# Mutations in a minibinder against a dephospho-CoA kinase

Target, a GTP-dependent dephospho-CoA kinase from Thermoprotei: MILSKLPQDLRKVIAKPHGLVIIDGHEFVTSVLYRFIHKGYEVIAVGDVVTSTCVKHGIKLKLGIVDFKTLRKEIGLLKLNELSMYFDKVLTIKNPAGYLSKEASLKLKELLEDTKSYLVIVDGEEDLLIMPALLYAPNNSLVIYGIPSLGVGMFLVNPEVKVIVKALVENFTTMLKLKIPKT

Starting design, a 70-residue minibinder: QDISIDGLIEVVRQMMRSVRANDAPGDPELESMMRELDEIAAAKPDRLFQLIALFGLFMSFQKRLKRRNQ

Predicted complex (target, then binder):
């Protein structure tokens, strides 16, 4: 793991037992992923760059979750018609920036329970879709995401990660019930 | 109900404030976590970074709560 170029805040994140940060070019990221794929891990990519990188290097994705807002500024990104050829199906979901919609969460659960692979095009922002990906993906899955200017982060999906995500969601829901009563 | 990153940060902040009020003022570990939470909130434009950092902090906070109950 190469940590020498990380900002101070990001170094604190990777020092905790919840994720792995990979700082390097496409070939190093691919070699790390290869080891997990040989162990039978499915890969879920969140972000335009990591999705394109995976498919260009022959890594099969269960889900590729993209908003296509990065494409006009990044060299080597695949266009929709090129990227879609690496998935069984393509669909669009809405997820407002800064939010995780309940509808988007439930849709991701459905897709993760399906045997087919999907290119998921997000109208909005895809960042918080990491939460339902972690919650609903099978154990022995990888959720990978791009860290702007730094590299690739990944979560190893396991029961401990799921407990953390579930606890956050449950506490958030409880707080809303106490603050916004229904008629 | 939709979940916002700002809402998640506020939930964790309220949980930490409750623990501080009920347990013992001046717990250095809890004060350090609350400062880290303020740093996460200040990274507002970078929502992915906020989410990842919040997961790590919340995990640490849950482990502290577990130690207290044992």
């Amino acid at each position: 793991m190469i940590l020498s170029k990380l900002p101070q805040d990001l170094r604190k994140v990777i020092a905790k037992p919840h994720g792995l940060v990979i700082i390097d070019g496409h070939e190093f990221v691919t070699s790390v992923l290869y080891r997990f794929i040989h162990k039978g891990y499915e890969v879920i990519a969140v972000g335009d760059v990591v999705t394109s990188t995976c498919v260009k290097h022959g890594i099969k994705l269960k889900l590729g979750i993209v908003d296509f807002k990065t494409l006009r500024k990044e060299i080597g990104l695949l266009k929709l018609n090129e990227l879609s050829m690496y998935f069984d199906k393509v669909l669009t979901i809405k997820n407002p920036a800064g939010y995780l919609s309940k509808e988007a969460s439930l849709k991701l659960k459905e897709l993760l329970e399906d045997t087919k692979s999907y290119l998921v095009i997000v109208d909005g922002e895809e960042d918080l879709l990491i939460m339902p990906a972690l919650l609903y993906a099978p154990n022995n899955s990888l959720v990978i995401y791009g860290i702007p200017s730094l590299g690739v982060g990944m979560f190893l999906v396991n029961p401990e990660v799921k407990v953390i995500v579930k606890a956050l969601v449950e506490n958030f829901t409880t707080m809303l019930k106490l603050k916004i009563p229904k008629t | 109900q939709d979940i916002s990153i700002d809402g998640l940060i506020e939930v964790v902040r309220q949980m930490m404030r409750s623990v501080r009020a009920n347990d013992a003022p001046g717990d250095p570990e809890l004060e350090s976590m609350m400062r880290e939470l303020d740093e996460i909130a200040a990274a507002k434009p970078d929502r992915l970074f906020q989410l990842i950092a919040l997961f790590g902090l919340f995990m640490s906070f849950q482990k502290r709560l577990k130690r207290r109950n044992q």

The site was largely hydrophobic, formed by target helices (L128, M131, I164, L168, F172), strands (Y145, F155) and the loop from G98 to S101. The binder's N-terminal segment lay along that loop, while its first and third helices covered the nonpolar surface. All structures and outcomes described here were computed, and none was measured.

Each variant was built on, and compared with, the best design so far, termed the baseline. All mutations were in the binder.

## Q14E

For Q14E, the prediction was that binding held about steady. Q14, in helix 1, had only grazed target M175 and K179, and the negatively charged glutamate kept no consistent contact. A hydrogen bond appeared between binder Q1 and target K102, without a clear net benefit. The baseline was unchanged.

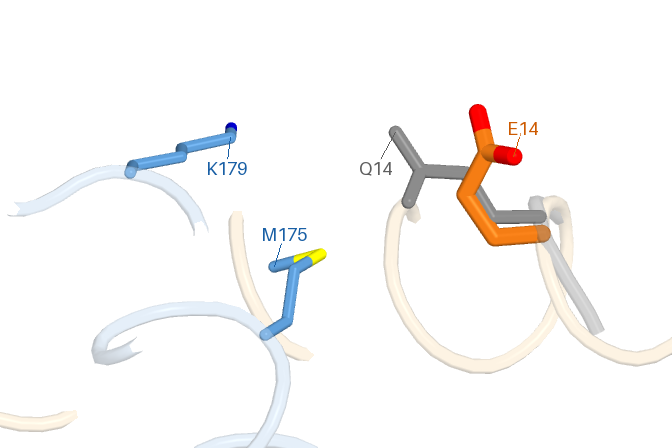
Q14E near target M175 and K179, with the old side chain gray, the new one orange and target residues blue. In every panel, a dashed line is a polar contact in that particular model; only those that persist from model to model count as bonds in the text.

## F49I

When F49I was introduced into the baseline, predicted binding improved. F49, in helix 3, had made no stable contact with the target, whereas isoleucine rested against target I147. The smaller, branched side chain may have fitted this nonpolar spot more readily than the aromatic ring. F49I was carried forward.

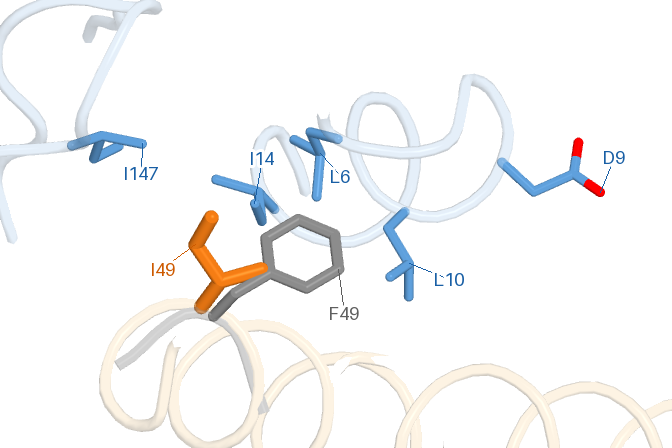
F49I with target L6, D9, L10, I14 and I147.

## I5D/F55D

Against the baseline, I5D/F55D lost heavily on predicted binding, and no reliable bound arrangement emerged. I5, in helix 1, had lightly touched target G98 and L128, while F55, in helix 3, had lain against target L134, F155 and L168. Burying a carboxylate among nonpolar groups is costly, which could explain the loss, although the two mutations were not separated. Both were discarded.

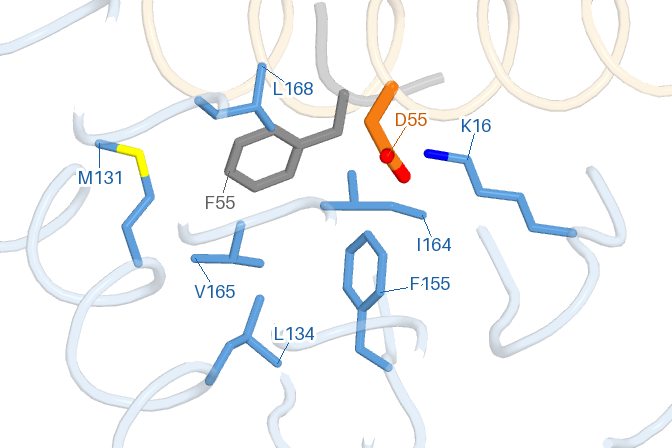
F55D amid target M131, L134, F155, I164, V165 and L168.

## L8P

Introduced into the baseline, L8P produced a large loss in predicted binding. The helix 1 leucine had nestled among target M131, L168 and F172, and with proline the complex could not be modelled with confidence. Proline lacks both leucine's reach and the backbone NH used in helical hydrogen bonding, so it probably compromised packing and helix geometry together. L8 was retained.

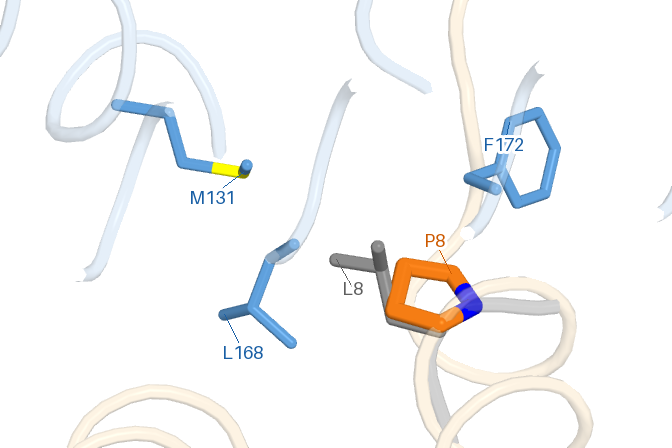
L8P overlaid on the earlier design's pose, beside target M131, L168 and F172.

## M15G

The predicted result for M15G was weaker binding. M15, in helix 1, had leaned against target N171, a contact that disappeared with the side chain. Glycine also favors helices less than methionine does, so added flexibility may have contributed. The baseline kept M15.

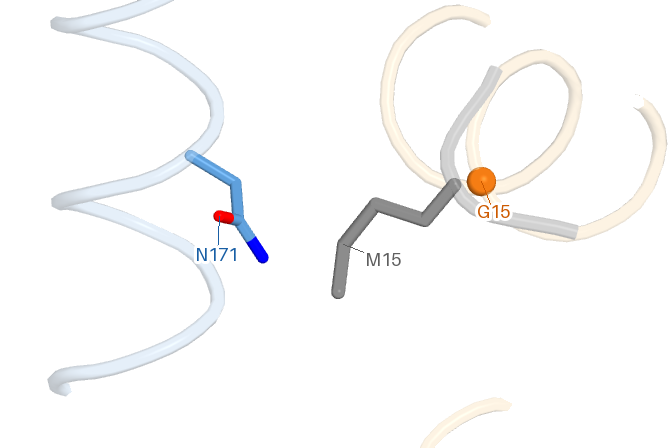
M15G opposite target N171.

## R47K

When R47K was introduced, predicted binding was essentially unchanged. R47, in helix 3, had contacted target G98 and formed a salt bridge with target E125. Lysine preserved both, suggesting that either positive side chain could serve. Elsewhere, binder D2 gained contact with target Y99, and binder L8 lost contact with target L168. The mutation was not adopted.

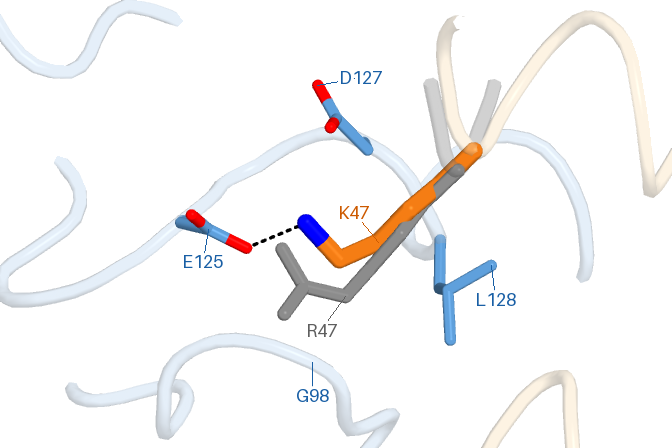
R47K with target G98, E125, D127 and L128.

## M59R

Against the baseline, M59R came out ahead on predicted binding. M59, in helix 3, had rested on target H18 and I164. Arginine kept these contacts and added a hydrogen bond to target H18 and a salt bridge with target E160. Its long aliphatic stem apparently stood in for methionine while its charged tip reached polar partners. The baseline now carried F49I/M59R.

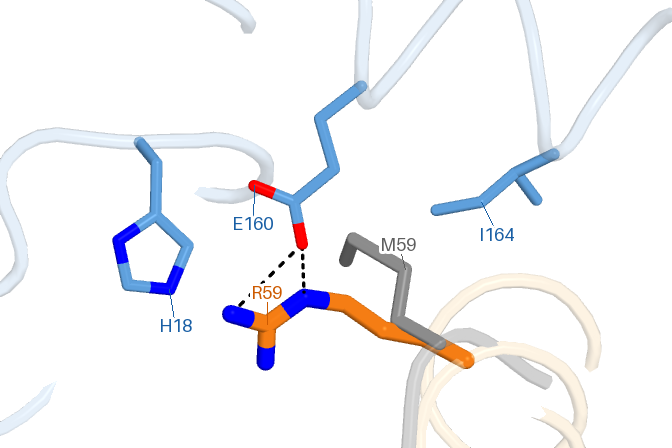
M59R with target H18, E160 and I164.

## I49P

Introduced into this baseline, I49P produced a loss in predicted binding. Isoleucine had sat firmly against target I147, which the shorter proline only brushed. In this pose, the proline apparently found no other surface to make up the difference. I49 was retained.

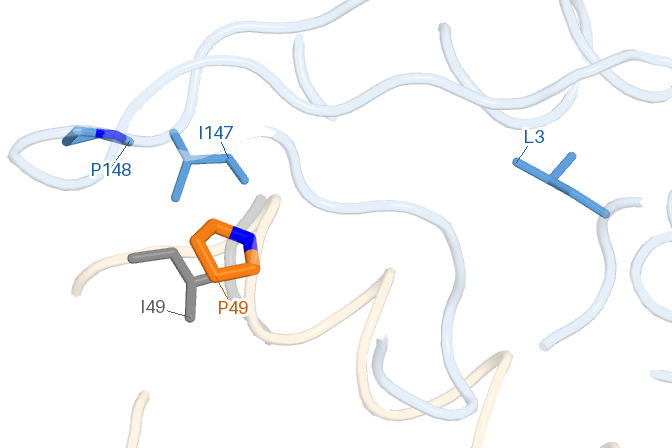
I49P near target L3, I147 and P148.

## R17H

For R17H, the prediction was that binding deteriorated sharply, with no dependable pose. R17, in helix 1, had made no persistent contact with the target, so the contacts did not explain the result. The mutation was discarded.

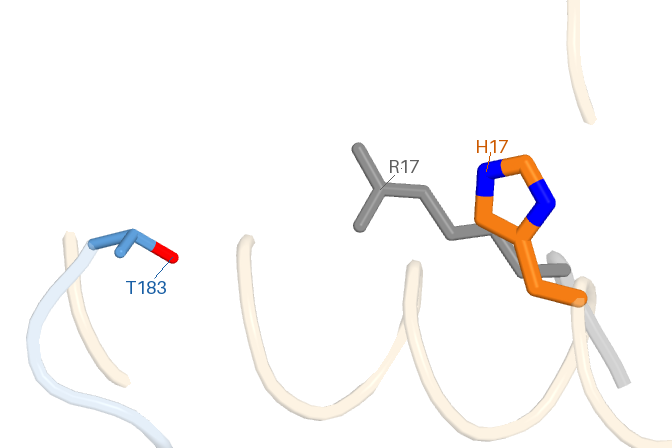
R17H shown with target T183.

## A43Y

When A43Y was introduced, predicted binding stayed about level. A43, in the loop before helix 3, had not engaged the target, whereas tyrosine reached target L6, P7 and L10. Binder I40 also met target L10, and binder I5 gained a backbone hydrogen bond to target G98 and contact with target L128. A close approach between like charges, binder D2 and target E103, disappeared as well. These apparent gains brought no clear advantage, and the baseline stood.

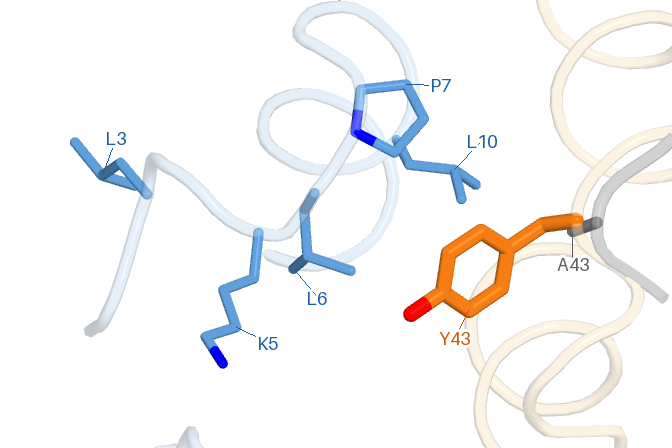
A43Y with target L3, K5, L6, P7 and L10.

## Q14E on F49I/M59R

Against the F49I/M59R baseline, Q14E lost on predicted binding. Glutamate lay more closely against target M175 than glutamine had. A charge beside a nonpolar side chain offers little, but the contacts did not establish why a mutation that had tied earlier now fared worse. Q14 was retained.

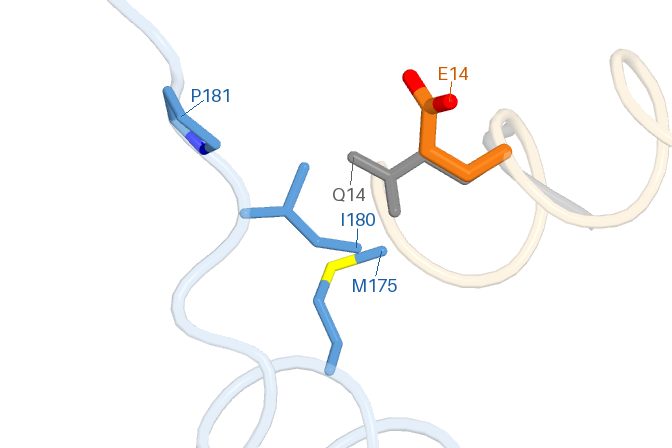
Q14E near target M175, I180 and P181.

## I49P/Q50A

Introduced together, I49P/Q50A produced a large loss in predicted binding. P49 only skimmed target V13 and I147, and position 50, also in helix 3, made no steady target contact as either glutamine or alanine. Binder L48 lost contact with target D127, and binder F55 with target L134, although binder D2 gained one with target L100. The deficit exceeded that of I49P alone, suggesting that Q50A further unsettled helix 3 in this context. Neither mutation was kept.

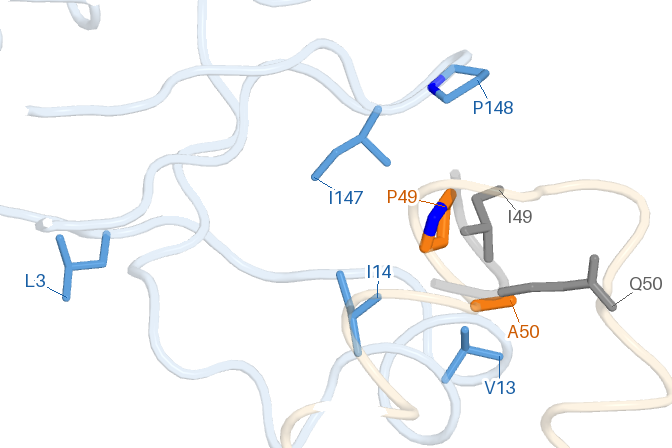
I49P/Q50A with target L3, V13, I14, I147 and P148.

## P45E/A53V

The predicted result for P45E/A53V was poorer binding. Position 45, in the loop before helix 3, did not engage the target before or after. In helix 3, A53 had lacked a stable contact, and valine only grazed target V13 and I14. Binder I5 gained a backbone hydrogen bond to target G98 and contact with target L128. Losing the loop proline's rigidity or fitting valine poorly in this pose could have been responsible, but neither mutation was isolated. The baseline was unchanged.

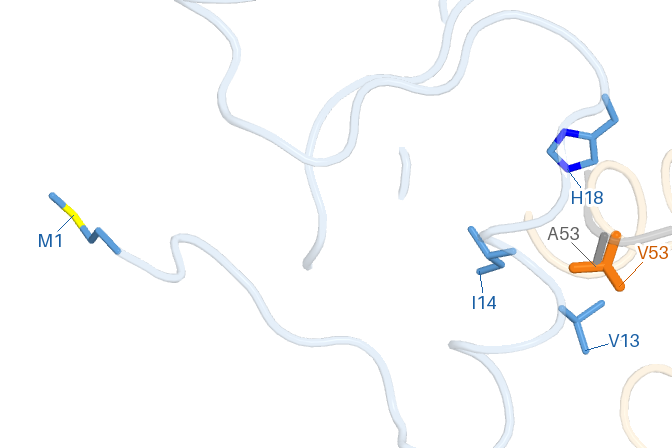
A53V near target M1, V13, I14 and H18.

## V11F/E39P

When V11F/E39P was introduced, predicted binding was greatly weakened, and the binder could not be placed reliably. V11, in helix 1, had fitted against target N171, F172 and M175, whereas E39, in helix 2, had no lasting target contact. Phenylalanine may have crowded the valine's site, proline may have disrupted helix 2, or both. The pair was discarded.

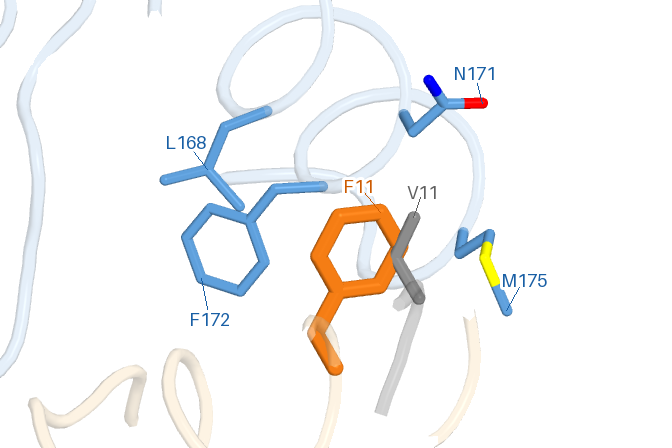
V11F with target L168, N171, F172 and M175.

## A53Y

Against the baseline, A53Y fell far behind on predicted binding and yielded no credible pose. Because alanine had made no steady target contact, no lost interaction accounted for this. The large aromatic ring may have been too bulky for helix 3 to seat against the target. A53 was retained.

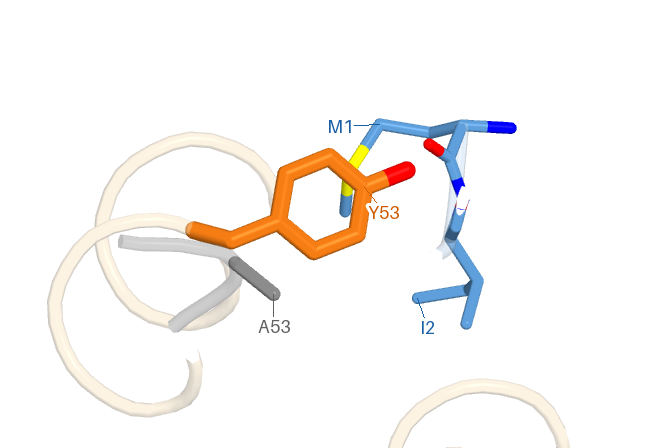
A53Y overlaid on the earlier design's pose, near target M1 and I2.

## R17M

Introduced into the baseline, R17M produced no clear change in predicted binding. Neither side chain engaged the target, although the like-charge approach between binder D2 and target E103 disappeared. The positive charge at position 17 therefore seemed dispensable. Methionine and arginine both suit helices better than histidine, a possible but untested reason for the contrast with R17H. The mutation was not adopted.

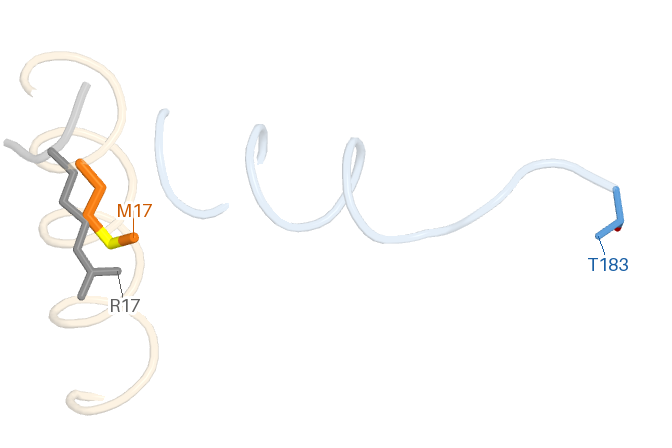
R17M shown with target T183.

## I49P/A53V

For I49P/A53V, the prediction was that binding improved greatly. The binder shifted on the target. Where I49 had contacted target I147, P49 now lay against target I130, Y145 and F155, and V53 met target L20 and F155, which alanine had not engaged. Binder P45 reached target P148, and binder I5 settled against target G98 with a backbone hydrogen bond. Binder R47 lost its contact with target G98 and its salt bridge with target E125, and binder D2 no longer crowded the like-charged target E103.

Both mutations had appeared in losing variants, I49P alone or with Q50A, and A53V with P45E. Together, one helical turn apart, the two compact nonpolar side chains apparently let helix 3 settle onto the target's strands. Proline is also better tolerated near the start of a helix than in its middle. The benefit required valine in the I49P background, but A53V was never tested alone. The pair was carried forward.

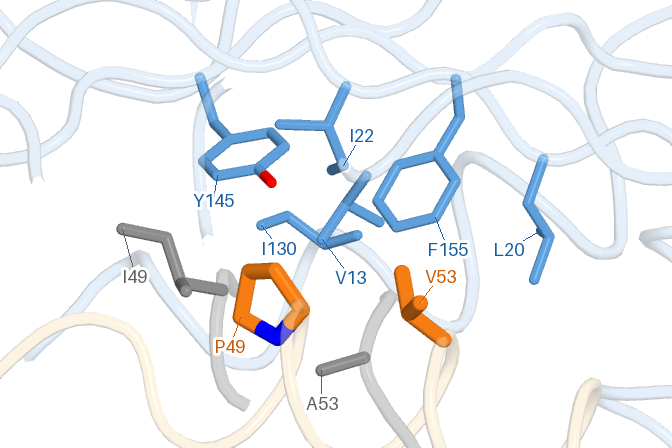
I49P/A53V with target V13, L20, I22, I130, Y145 and F155, the earlier binder being overlaid on the variant's pose.

## The resulting design

Best design overall: QDISIDGLIEVVRQMMRSVRANDAPGDPELESMMRELDEIAAAKPDRLPQLIVLFGLFRSFQKRLKRRNQ

This design differed from the start by F49P/A53V/M59R. Its predicted binding was far better, and its interface was modelled with confidence. In the shifted pose, R59 still contacted target I164, but its polar interactions with target H18 and E160 were no longer evident.

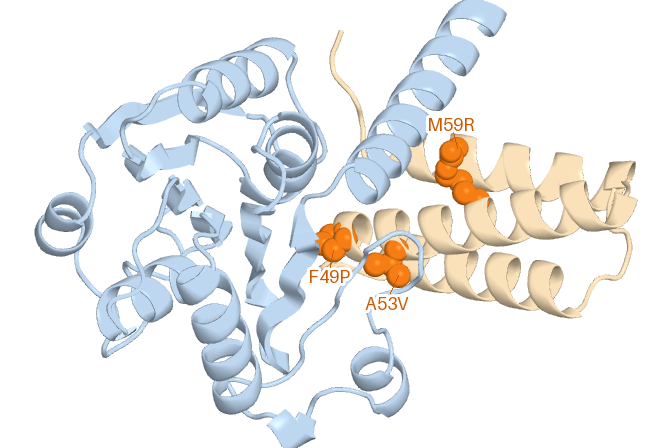
The whole final complex, with the target pale blue, the binder pale orange and side chains that differ from the start as orange spheres.

## What the predictions favor at this site

The predictions favored a mainly hydrophobic interface, edged by backbone hydrogen bonds from binder I3 and I5 to target L100 and G98. In helix 1, they favored keeping leucine at position 8 against target M131, L168 and F172, valine at 11 against target N171, F172 and M175, and methionine at 15 against target N171.

In helix 3, nonpolar L48, I52 and F55 covered target L128, M131, F155, V165 and L168. The largest predicted gain came from pairing compact P49 and V53 around target F155. With alanine at 53, isoleucine was preferred at 49. Arginine was favored at 59, where its stem could lie along target I164.

The predictions argued against proline at 8, glycine at 15, histidine at 17, tyrosine at 53 and I49P without its partner. Aspartates at 5 and 55 together, and V11F with E39P, were also strongly disfavored. Extra peripheral contacts from Y43 gave no clear benefit, and the salt bridge from R47 could be given up in a pose with better nonpolar packing.